Mutating a minibinder against a Subtercola DUF1697 protein

The target was a DUF1697 domain-containing protein from Subtercola.

Target sequence: MPQHVYVGLVRGINVGTANQVGMNDFRGVFETLGYTEVKTLLRSGNVVFSAAHPLTAADVAAIEKRFTQVAEFSAHFVILSGADFLEITDENPLLAVATDPSRLVVAYLPATSDARAALTSTSLTIPDPDSVSPDVLAVGPRAVYVWCPNGISKSTVPPSFWRQLGPAYTARNVNTAAKLAALVRARL

Starting binder: GYGDIDVAAMTNAEVRELGARLREGFKAVVRAVREHPELREDPKLNFLYESSKVFLPVFKIILAEKDEAKRDEMLRQHVAFLVRWLDRFDRN

Modelled complex:
């Protein structure tokens, strides 16, 4: 019986001394809720898992609630079907010039109508390309892509752009995205 | 339409020509919108204008590459992606 493959992403865990969560505990969030084939990747909040049925908004809320119980702090999760994750990752317009995949970033948004509407809204202010140079910023229908030739920590994309996306987007570099994509493909 | 274009089957010279036409097309949209800002109310023109903010800087980086073989490889990848990007929008 085919399972539904999902990718989960959370940001702001295991950075510095605050918001620490062990990877066994992180995996346990999903296992306790009945998800299977749960595999975490690195310590930055990446997980691939299988569900018996397509996930709903209530399922995402239950994941967040269980995470809060285990971690003793709250965080927003981006939960994407494996197929959506692969499509978003493959729709990256910046691959031709991104010679260092650790400096090419994908910001994933929740699979909700509100998050998708934010990216296509006529009120979304996208910075002029000259103002963010040497970075290249690309806003897609389901994600944001940034080429940071001087490194992610030196990104010139202003915080005001990111604030327009709400609190839930989660960014990963293409090295991490590629490893997650490989885990998804192995389960399809 | 863009859906009929198979970039993998094209020569480097053909890719350079298509790339030049796409680049000039984006530049023309930018000029038109700067002269007539109300054109952004048209969803297709606005899509092309916003797309230009990505694709023109990428073209600039590619065309600055001095190694001809590397430049042609980068250009082929970029043009192939751009054709799919434009095709997807034309289909909704």

All structures and effects on binding described here were predicted by a computer model rather than measured.

The first design carried Q77R, and its predicted affinity was lower. Q77, in the binder's fourth helix, had rested against target L95 and A96, whereas arginine kept only A96. Binder W85 gained a contact with target P141, but binder R88 ended up near the target's R142. The lost packing and the neighboring positive charges may both have contributed. The starting sequence remained the working design.

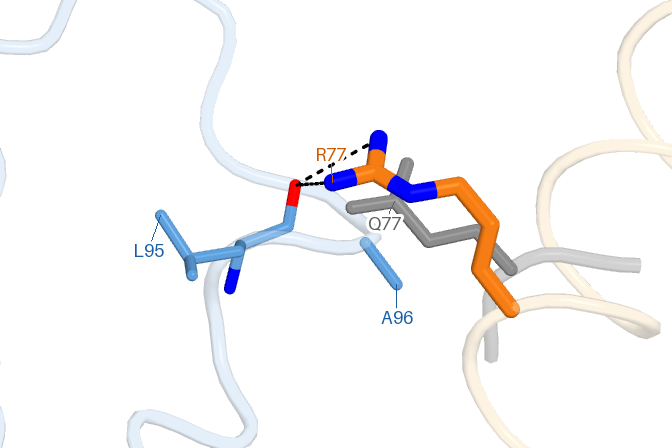
Q77R beside target L95 and A96, with the old side chain in gray, the new one in orange and target residues in blue. Dashes in these pictures mark polar contacts in a single prediction; the text goes by what most predictions agree on, which may be fewer bonds.

K70Q, H78F and W85F, all in helix 4, together made the binder much more likely to bind, by the model. Positions 70 and 85 had no consistent target contact before or after, and both residues at 78 only grazed target P93 and A96. The new contacts were in helix 3, where binder P43 and N46 met target T122 and F47 met target G140, although V58 left target V97. This suggested an indirect effect on how the helices sat, but this design alone could not say which mutation mattered. All three were carried forward.

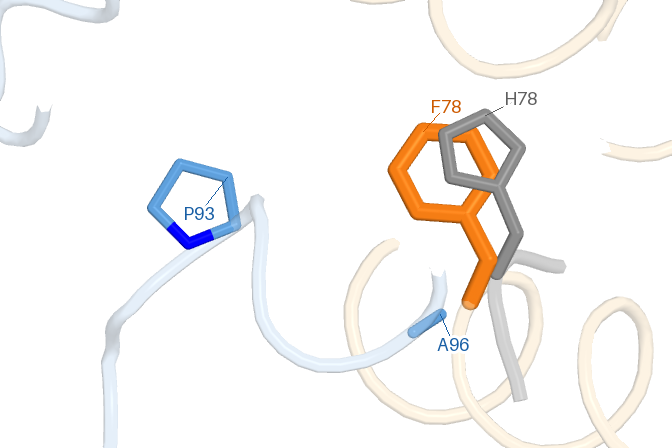
H78F with target P93 and A96.

With I61Y, predicted binding was sharply reduced. Tyrosine at this helix 3 position still touched target V97, as isoleucine had, but the binder shifted. Its F47, V54 and F81 lost contact with target G140, L137 and N92, respectively. The large ring probably did not fit a space suited to an aliphatic side chain, and I61 was kept.

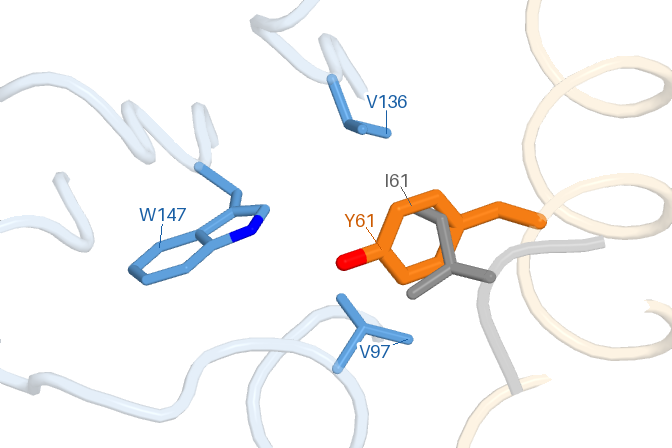
I61Y with target V97, V136 and W147.

The design with M74D ranked far lower. Methionine in helix 4 had lain against target V97, while aspartate touched A96 instead, and the binder moved. Binder F47 traded target G140 and P141 for I126, and binder K53 formed a salt bridge with target D128, though binder E50 also came near that like charge. A short, charged side chain was likely a poor partner for the greasy V97. The mutation was dropped.

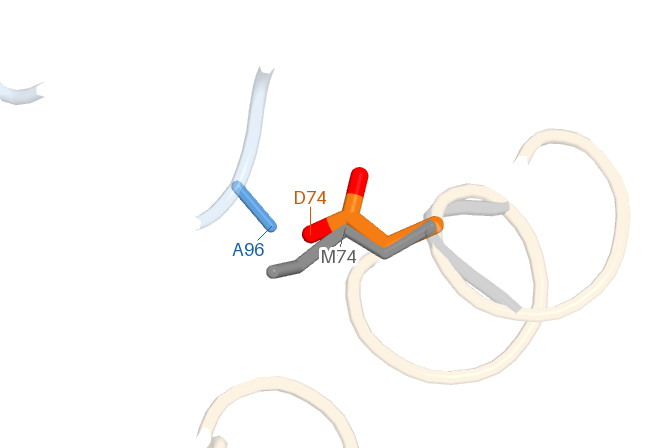
M74D near target A96, with the old binder laid onto the new pose.

F78H restored the original histidine, and predicted affinity fell steeply. Either ring only brushed target P93 and A96, yet binder P43, F47 and V54 lost their contacts with target T122, G140 and L137. Because Q70 and F85 were still present, this singled out F78 as important to the earlier gain. Its own contacts did not explain why, but a nonpolar ring may support the binder's helix packing better than polar histidine. F78 stayed.

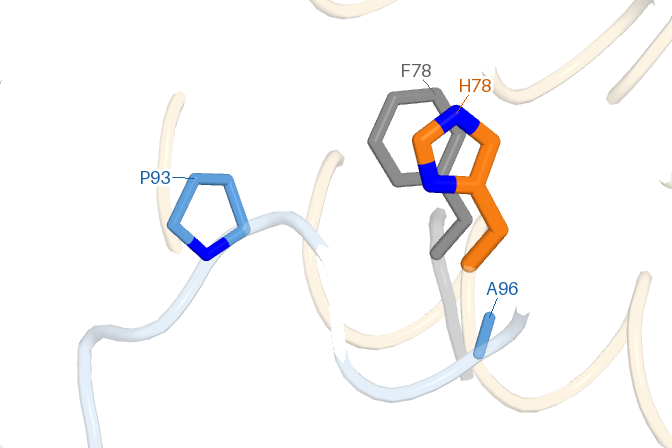
F78H next to target P93 and A96.

Combining R34E, Q77K and F78H also left the binder far less likely to bind in the model. Position 34, in helix 1, was away from the target, and lysine at 77 touched target A96 as glutamine had. The binder shifted, losing contacts with target T122 and G140. F78H had caused a large drop alone, so the other two mutations could not be judged. None was kept.

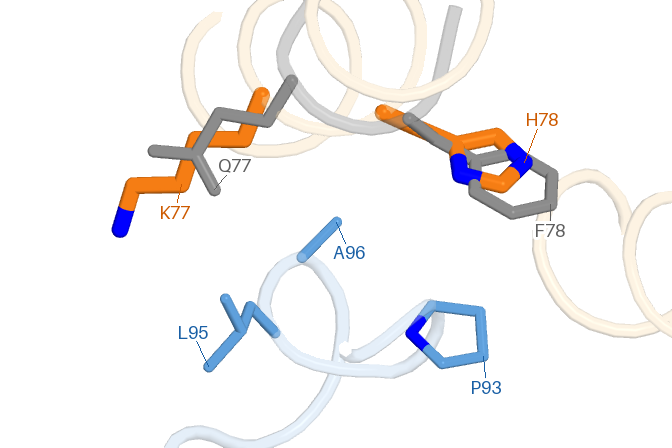
Q77K and F78H with target P93, L95 and A96.

F47H, I61V and R88Y together greatly reduced predicted binding. Binder F47 had covered target G140 and P141, where the lack of a glycine side chain can let a ring lie close, but histidine went to target I126. Valine at 61 touched target A96 and V97. Tyrosine at 88 gave up arginine's salt bridge with target E91 and met P141. The whole binder shifted, no one mutation could be blamed, and all were discarded.

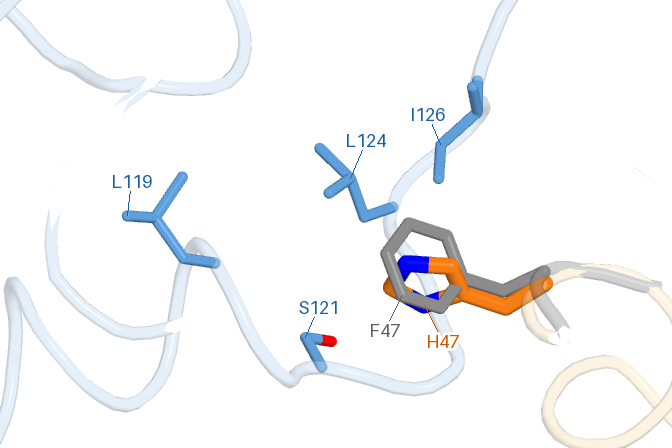
F47H with target L119, S121, L124 and I126, the old binder laid onto the new pose.

G3A left predicted binding essentially unchanged. Neither residue, in the loop at the binder's N-terminus, made a lasting contact with the target, so the added methyl group had little to act on. Glycine stayed.

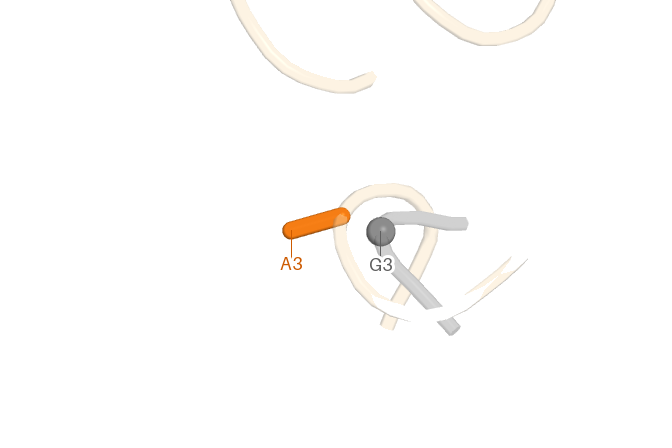
G3A, with no target residue close enough to be drawn.

The E41D design ranked about level with the working design. Glutamate in helix 2 had only skimmed target T122, and the shorter aspartate lost that touch while keeping the charge. The contact apparently mattered little, and E41 was retained.

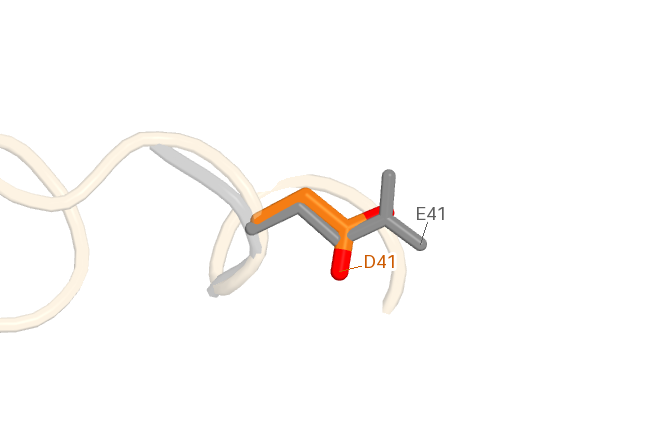
E41D, with no target residue near enough to show.

K53R made little difference to predicted affinity. Lysine in helix 3 had lightly touched target P129, while arginine packed against it and formed a salt bridge with target D128. Exposed charge pairs often gain little because they must compete with water, which may have applied here. Lysine stayed.

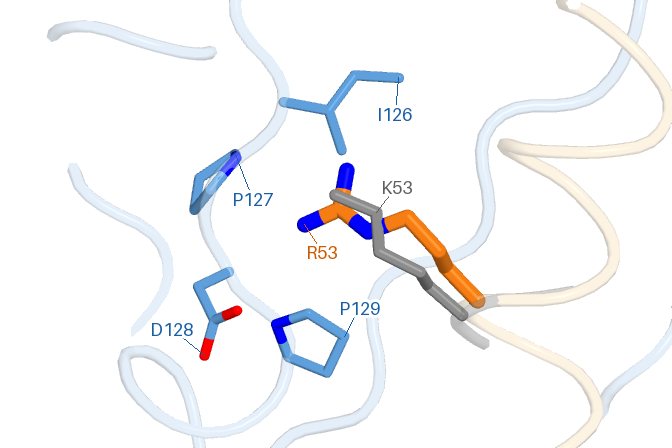
K53R with target I126, P127, D128 and P129.

P57T improved predicted binding. Proline, in the middle of helix 3, had been just within reach of target P129, whereas threonine settled against V136 on a target strand. Binder N46 and V54 lost contacts with target T122 and L137. The gain could have come from the new packing or from removing proline, which cannot donate a backbone hydrogen bond and tends to bend a helix. T57 joined the working design.

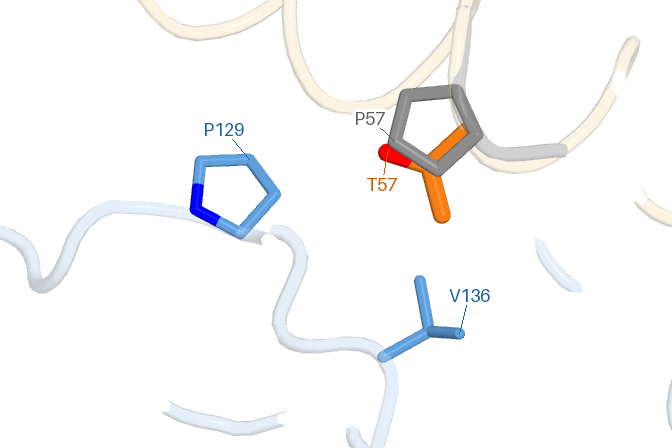
P57T with target P129 and V136.

With K53H, V54K and F81M, the binder ranked far lower, and the model could not place it reliably. Binder K53 had contacted target P129, V54 had sat against A138, and F81 had spanned target E91, N92 and P93. Burying a lysine or losing the broad aromatic ring could each have been costly, but the effects were not separated. The working design stood.

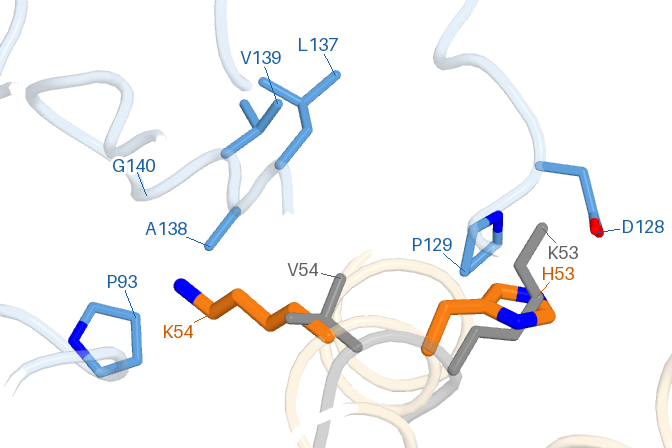
V54K and K53H laid onto the earlier design's pose, with target P93, D128, P129 and L137 through G140.

Predicted affinity held about steady with T57K. Lysine gave up threonine's packing on target V136 for a salt bridge with target D130 and a hydrogen bond to S133, while binder V54 regained target L137. That two such different residues did equally well suggested that removing proline had mattered more than any particular contact. Threonine was kept.

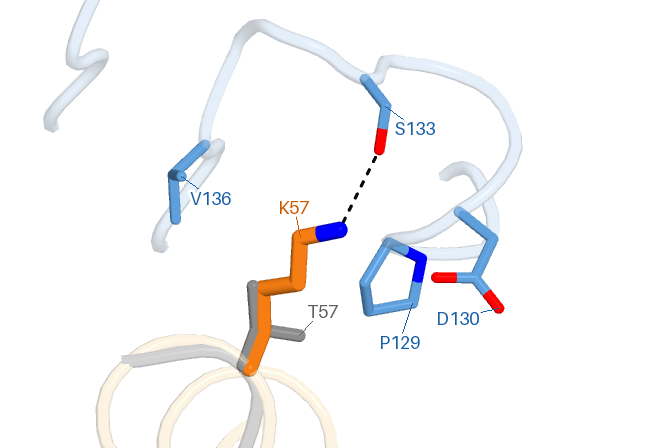
T57K with target P129, D130, S133 and V136.

The design combining D42S, E50N and F85W was about as likely to bind as the working design, by the model. Serine in the loop before helix 3 grazed target T122, asparagine at 50 lay against target I126 as glutamate had, and position 85 stayed clear of the target. Unless effects canceled, neither the charge at 50 nor the choice of ring at 85 counted for much. These mutations were not adopted.

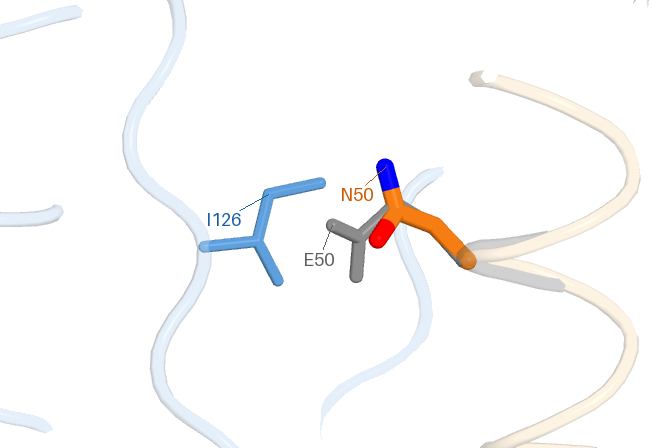
E50N against target I126.

N46L, V54I and I62F, all in helix 3, made predicted affinity much lower and left the binder without a dependable pose. N46 had been at the edge of target T122, while binder V54 and I62 had fitted against target A138 and V97. Larger side chains may have crowded those two spots, though no mutation was tested alone. All were set aside.

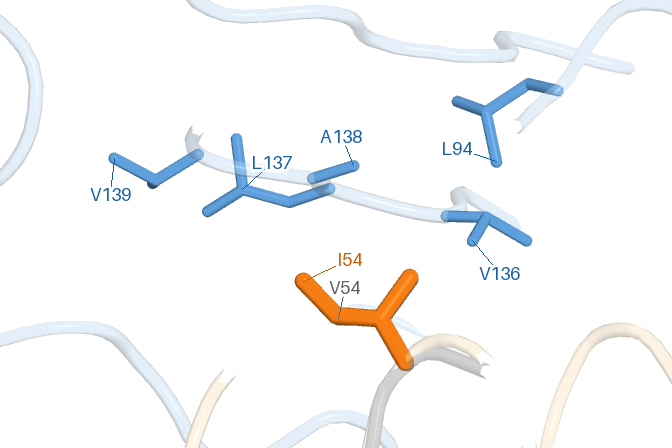
V54I laid onto the earlier design's pose, with target L94 and V136 through V139.

R88N had no appreciable effect on predicted binding. In this working design, the helix 4 arginine made only glancing contact with target E91, and asparagine made none that lasted. The positive charge seemed dispensable, but without a gain R88 stayed.

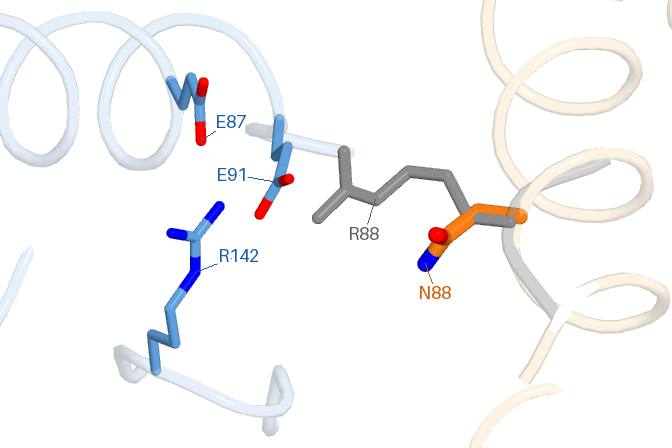
R88N with target E87, E91 and R142.

On its own, D42S ranked about the same as the working design. Aspartate had made no stable target contact, and serine only brushed target T122, so this loop position appeared indifferent to losing its charge. D42 remained.

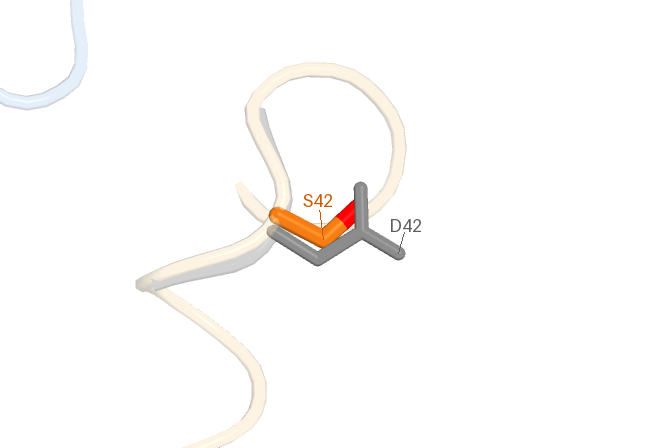
D42S, with no target residue within drawing range.

The best design overall carried P57T, K70Q, H78F and W85F. It ranked far higher than the starting binder, and the model was confident in its interface.

Final binder: GYGDIDVAAMTNAEVRELGARLREGFKAVVRAVREHPELREDPKLNFLYESSKVFLTVFKIILAEKDEAQRDEMLRQFVAFLVRFLDRFDRN

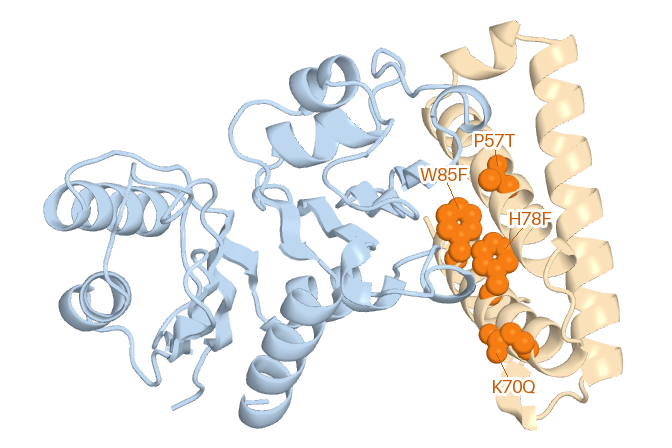
The final complex, with the target in pale blue, the binder in pale orange and side chains that differ from the start as orange spheres.

For this target, the predictions favored mostly nonpolar packing from binder helices 3 and 4. Aliphatic I61, I62 and M74 gathered around target V97, where tyrosine at 61 and aspartate at 74 were each strongly disfavored. Small V54 met target A138, aromatic F47 covered target G140 and P141, and aromatic F81 covered target E91 to P93, although those three were only changed alongside other mutations. Glutamine at 77, against target L95 and A96, did better than arginine. Position 78 wanted phenylalanine over histidine despite hardly touching the target, and position 57 did better with threonine or lysine than with proline.

Binder P43, E50 and K53 completed the interface at target T122, I126 and P129, and the latter two tolerated other polar side chains. New salt bridges to target D128 or D130 brought no predicted gain. The model favored keeping the nonpolar center intact and avoiding extra bulk or charge within it.